The site on this DUF1858 domain-containing protein from Clostridia posed a problem of mixed chemistry. Acidic side chains, which are costly to strip of water, lay beside nonpolar ones that favor burial, and an 87-residue helical minibinder had to accommodate both.

Target sequence: MKQITGQTMLYELMQGDYNTEAIAEVLSSIGMHCLTCPCALNEAVEDAAMVHGLEPDELVAKLNAAAFSK

Starting binder sequence: PSKKERAKRAIRRDLEMLYNMAGDNERLKEAVREAMRALERWENDEISGEEFLREFERIVASQDPDAAEAMTRIILGKIIRILAWLN

All structures and outcomes came from computational prediction, and none was measured in an assay.

In the starting design, binder helix 1 faced target Asn42, Glu46, Asp47 and Met50, while helix 4 reached Pro38, Glu43 and the stretch from Met50 to Pro56. Each mutant carried one replacement and was compared with the working design, the best obtained up to that point.

## Mutant 1: R6L

The R6L mutant was expected to bind more strongly than the starting design. In helix 1, Arg6 had formed salt bridges with target Glu46 and Asp57 and lain against Met50 and Pro56. Leucine kept only the Met50 contact, suggesting that a compact nonpolar partner for the methionine was worth more than those ion pairs. R6L entered the working design.

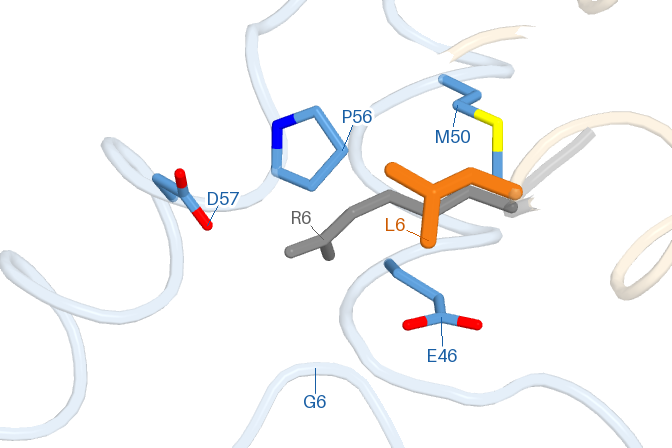
R6L near target Glu46, Met50, Pro56 and Asp57, with the old side chain gray, the new one orange and target residues blue. Only one of the repeated predictions is pictured each time, with dashes for its possible hydrogen bonds; only those that persist from model to model count as bonds in the text.

## Mutant 2: W85F

Per the model, W85F probably impaired recognition severely. Trp85, in helix 4, had rested on target Met50, Gly53 and Pro56 and hydrogen-bonded to the Leu54 backbone. Phenylalanine has a smaller ring and no donor, which may explain why no reliable complex was predicted.

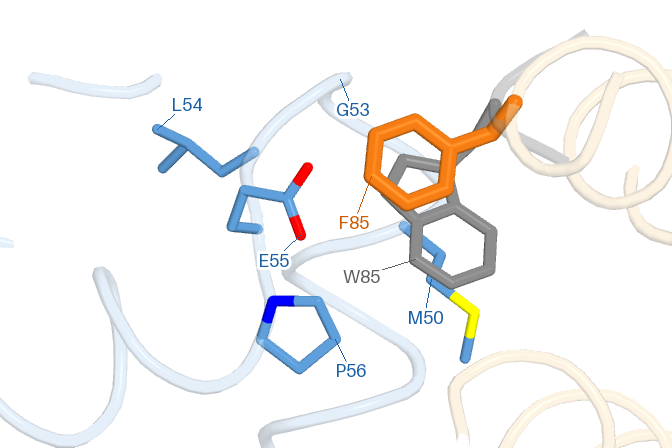
W85F beside target Met50, Gly53, Leu54 and Pro56.

## Mutant 3: A7V

Introducing A7V sharply decreased the predicted affinity. Alanine and valine both only grazed target Met50 from helix 1, but binder Lys78 lost its hydrogen bond to the target Cys39 backbone. The added bulk may have shifted how the helices sat.

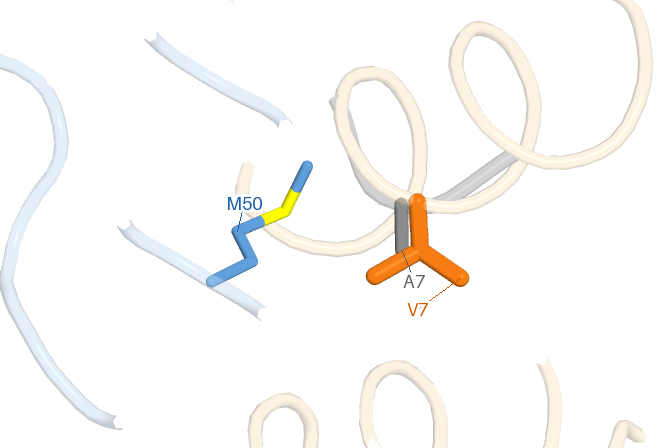
A7V beside target Met50.

## Mutant 4: R81K

For the R81K mutant, the computed binding strength stayed about the same. Lysine, another long cation, preserved this helix 4 position's contact with target Val51, although binder Ile82 lost its own. The guanidinium group appeared dispensable, but without a gain, Arg81 was retained.

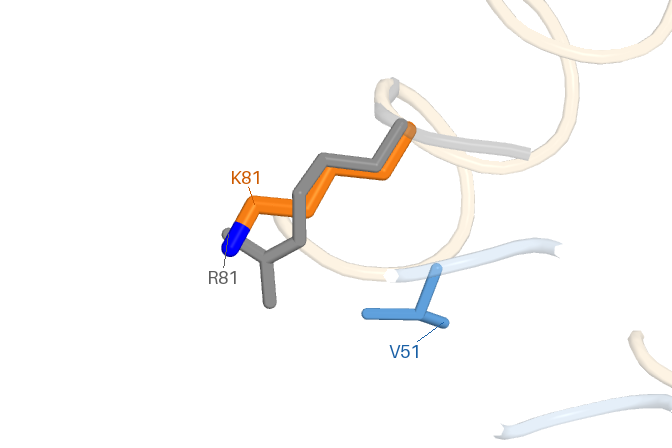
R81K beside target Val51.

## Mutant 5: V32I

The V32I mutant was expected to bind more weakly than the working design. Neither side chain, in helix 2, consistently touched the target. The hydrogen bond from binder Lys78 to target Cys39 disappeared, possibly because the extra carbon altered the binder's internal packing.

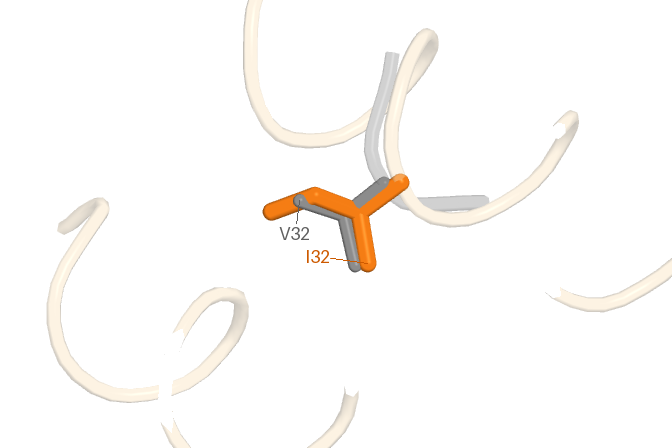
V32I, with no target residue near enough to draw.

## Mutant 6: R13I

According to the model, R13I probably did great harm to recognition. From helix 1, Arg13 had paired with target Glu46 and Asp47 and made a backbone hydrogen bond with Asn42. Isoleucine could neutralize neither carboxylate, a likely reason that the mutant found no dependable binding position.

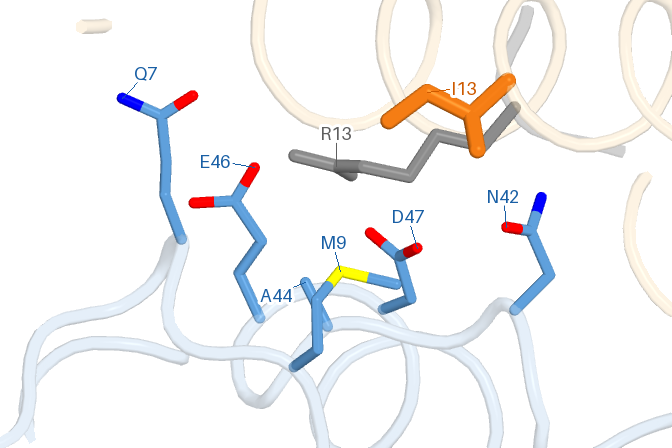
R13I laid onto the earlier pose, near target Asn42, Glu46 and Asp47.

## Mutant 7: W85M

Introducing W85M greatly lowered the predicted affinity, and the docking became uncertain. Methionine is nonpolar but offers neither a flat face for target Met50 and Pro56 nor a donor for the Leu54 backbone. Hydrophobicity alone seemed insufficient.

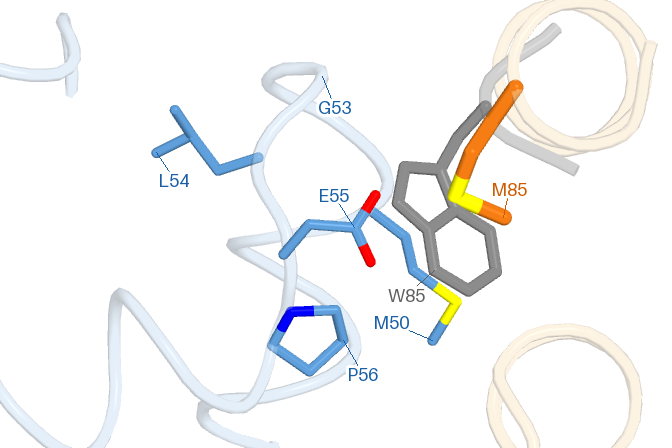
W85M laid onto the earlier pose, near target Met50, Leu54 and Pro56.

## Mutant 8: L6F

With L6F, the computed binding strength fell steeply. Leu6 had nestled against target Met50, whereas phenylalanine yielded no trustworthy complex. Since both leucine and flexible arginine had been accommodated, the rigid ring was probably the wrong shape.

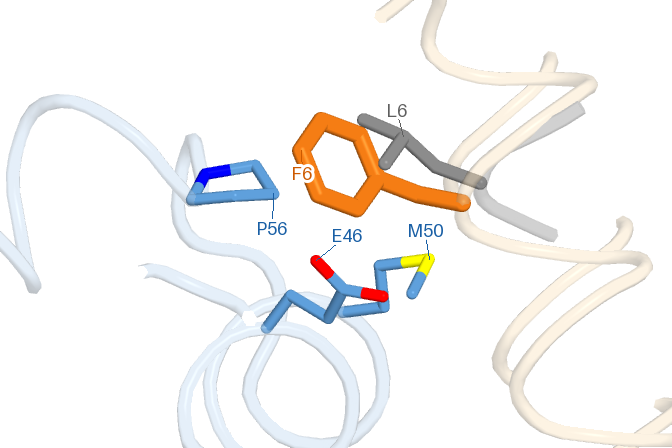
L6F laid onto the earlier pose, near target Glu46, Met50 and Pro56.

## Mutant 9: K3E

The K3E mutant was expected to bind far more weakly, and the model could not place it reliably. Lys3, early in helix 1, had only brushed target Glu55. Reversing its charge plausibly created repulsion with that acidic surface.

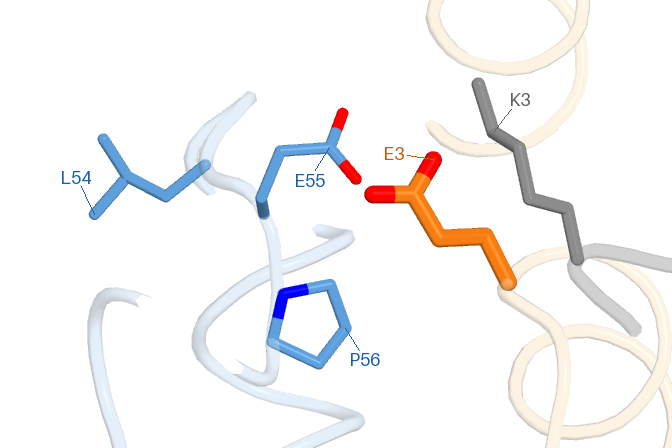
K3E laid onto the earlier pose, near target Leu54, Glu55 and Pro56.

## Mutant 10: W85N

Per the model, W85N probably weakened recognition drastically, leaving no settled arrangement. Asparagine can donate a hydrogen bond, but it was presumably too short and polar to reach the target Leu54 backbone while covering Met50 and Pro56.

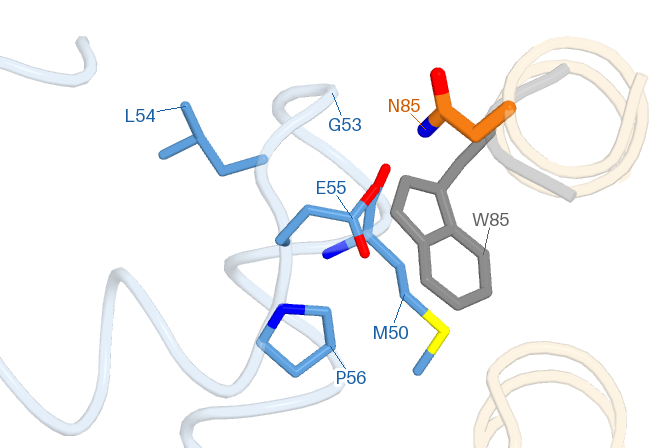
W85N laid onto the earlier pose, near target Met50, Leu54 and Pro56.

## Mutant 11: W85Q

Introducing W85Q also cut the predicted affinity sharply, with no credible docking. The longer amide still lacked a broad surface for target Met50 and Pro56. Together, the replacements at this position suggested that the indole's size and shape mattered, perhaps along with its donor.

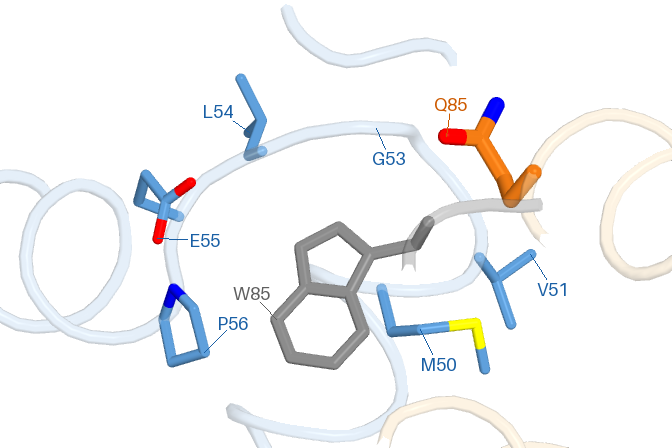
W85Q beside target Met50, Val51, Leu54 and Pro56.

## Mutant 12: R13Y

For the R13Y mutant, the computed binding strength shrank greatly, and no reliable complex emerged. Tyrosine can hydrogen-bond but, like isoleucine, cannot form salt bridges with target Glu46 and Asp47. Both results pointed to a need for positive charge.

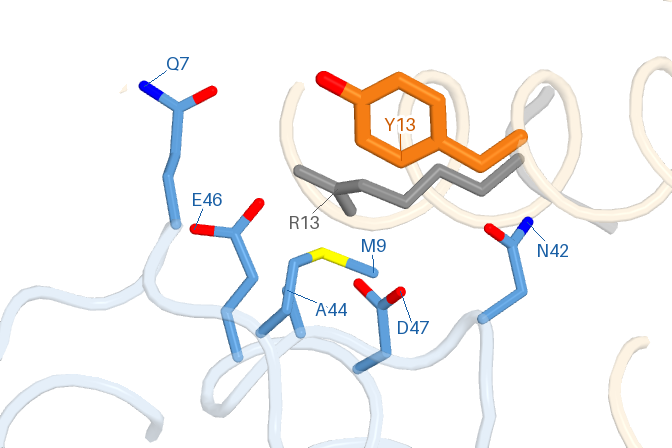
R13Y laid onto the earlier pose, near target Asn42, Glu46 and Asp47.

## Mutant 13: A7S

The A7S mutant was expected to bind much more weakly, and its placement was uncertain. Alanine's marginal contact with target Met50 did not account for this. With valine also disfavored, the position may have needed a residue at once small, nonpolar and helix-forming.

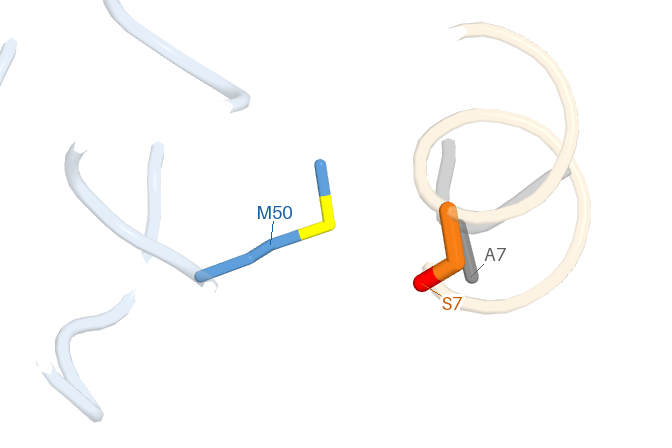
A7S laid onto the earlier pose, near target Met50.

## Mutant 14: R9A

In the model, R9A probably impaired recognition severely. Arg9, in helix 1, had lain along target Gln7 and formed a salt bridge with Glu46. Alanine has neither the reach nor the charge for these contacts, which likely explains the lack of a well-defined complex.

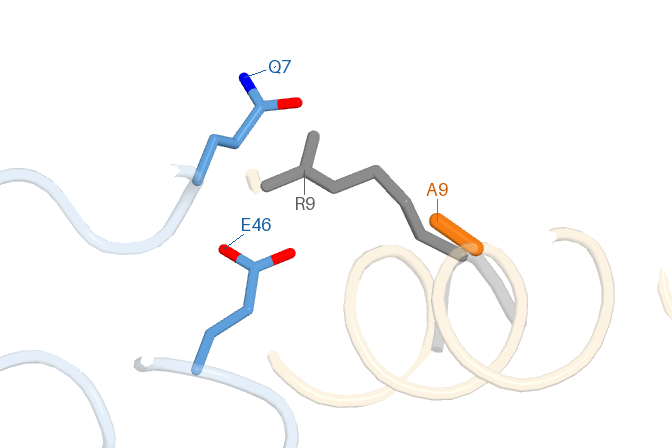
R9A laid onto the earlier pose, near target Gln7 and Glu46.

## Mutant 15: E40R

Introducing E40R increased the predicted affinity, although neither side chain at this helix 2 position made a lasting target contact. Binder Arg13 gained packing against target Ala44 and binder Met17 against Cys39, while binder Lys78 lost its packing on Glu43. A more positive binder may have suited the acidic site, but the effect was indirect. E40R joined R6L in the working design.

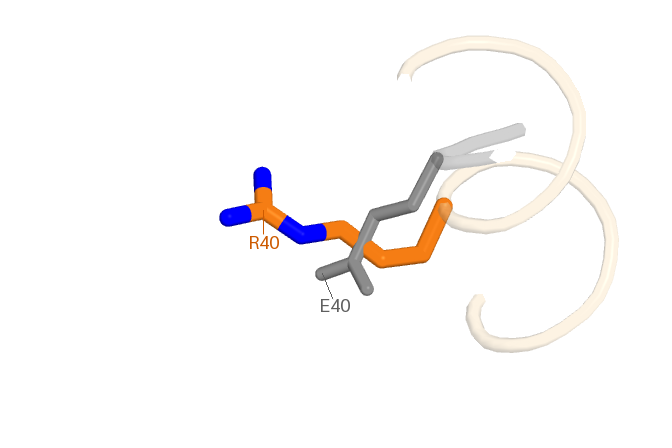
E40R, with no target residue near enough to draw.

## Mutant 16: E57R

With E57R, the computed binding strength declined. This helix 3 position stayed clear of the interface before and after, yet binder Arg13 lost its contact with target Ala44. The cause was unclear, but added positive charge was evidently no general advantage.

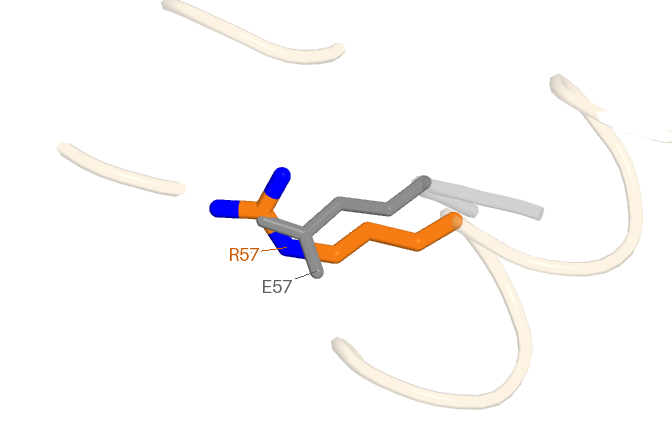
E57R, with no target residue near enough to draw.

## Mutant 17: A7V

Retested alongside E40R, A7V was again expected to give far weaker binding. Valine still only skimmed target Met50. Binder Arg13 exchanged packing on target Ala44 and Asp47 for Met9, and binder Met17 left Cys39. Binder Ile74 and Lys78 gained contacts with target Cys39 and Glu43, respectively, but these apparently could not offset a displaced helix 1.

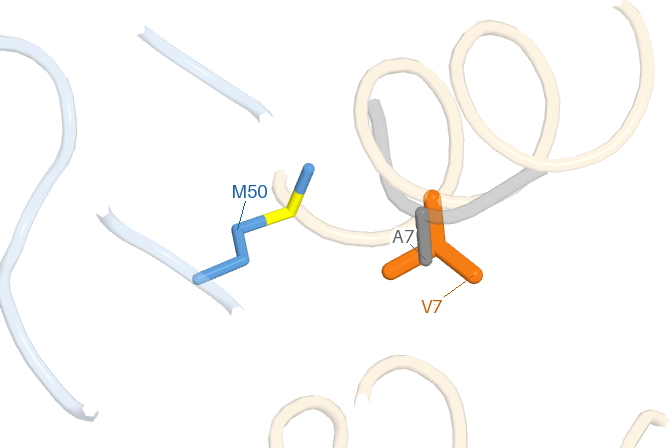
A7V beside target Met50.

## Mutant 18: A67P

Per the model, A67P probably damaged recognition badly, and no convincing complex formed. Ala67 lay in a loop with no persistent target contact. Proline restricts the backbone and may have distorted the lead into helix 4.

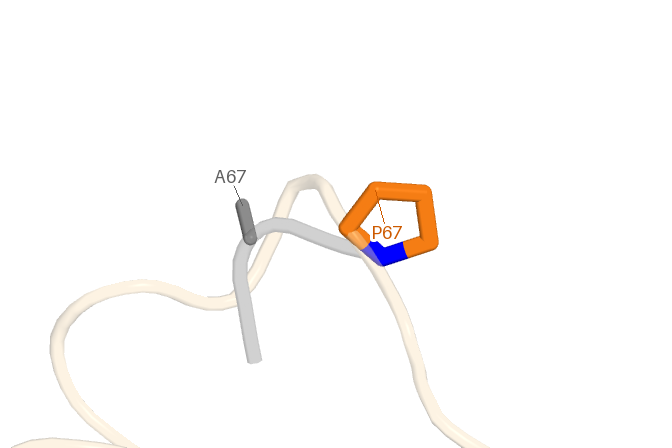
A67P, with no target residue near enough to draw.

## Mutant 19: D14H

Introducing D14H raised the predicted affinity. Asp14, in helix 1, had made no stable target contact, whereas histidine lay against target Glu43 and Asp47. Binder Met17 also reached target Ala40, and binder Ile74 and Ile75 closed on Cys39. Replacing a carboxylate with a polar ring probably relieved repulsion and allowed a closer fit. D14H was kept.

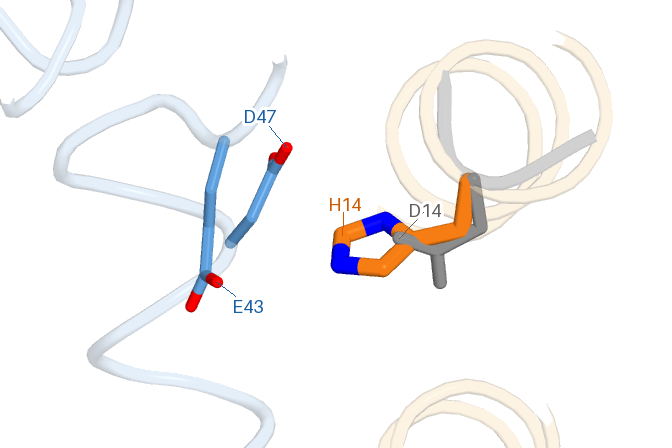
D14H beside target Glu43 and Asp47.

## The final design

The best design combined R6L, E40R and D14H. It had a confidently modelled interface and was predicted to bind far better than the starting design.

Final binder sequence: PSKKELAKRAIRRHLEMLYNMAGDNERLKEAVREAMRALRRWENDEISGEEFLREFERIVASQDPDAAEAMTRIILGKIIRILAWLN

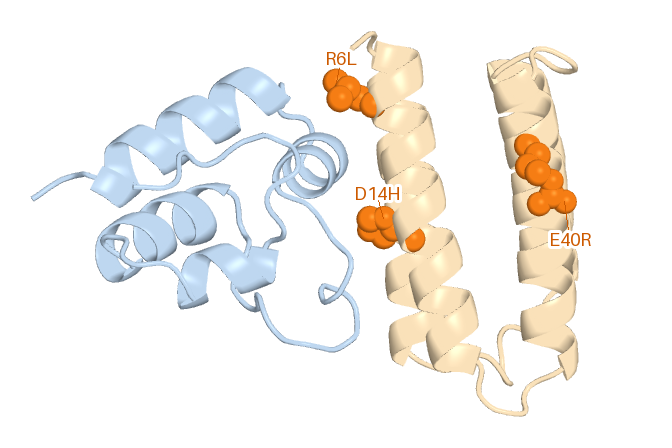
The final complex, with the target pale blue, the binder pale orange and the side chains changed from the start as orange spheres.

## What the target wanted

Along helix 1, the predictions favored arginines at binder positions 9 and 13, facing target Glu46 and, for Arg13, Asp47. They preferred histidine to aspartate at 14, beside target Glu43 and Asp47, and lysine to glutamate at 3, near Glu55.

At the nonpolar patch around target Met50, they favored leucine at binder position 6, alanine at 7 and tryptophan at 85, which also bonded to the target Leu54 backbone. Either arginine or lysine served at 81, against target Val51. Binder Ala10, Met17, Ile74, Ile75, Lys78 and Ile82 completed the interface but were never varied.

The predictions disfavored removing either helix 1 arginine at the acidic patch, shrinking Trp85, placing phenylalanine at 6, or enlarging Ala7 or making it polar. Away from the interface, arginine was favored at binder position 40 but not at 57, and isoleucine at 32 and proline at 67 were best avoided.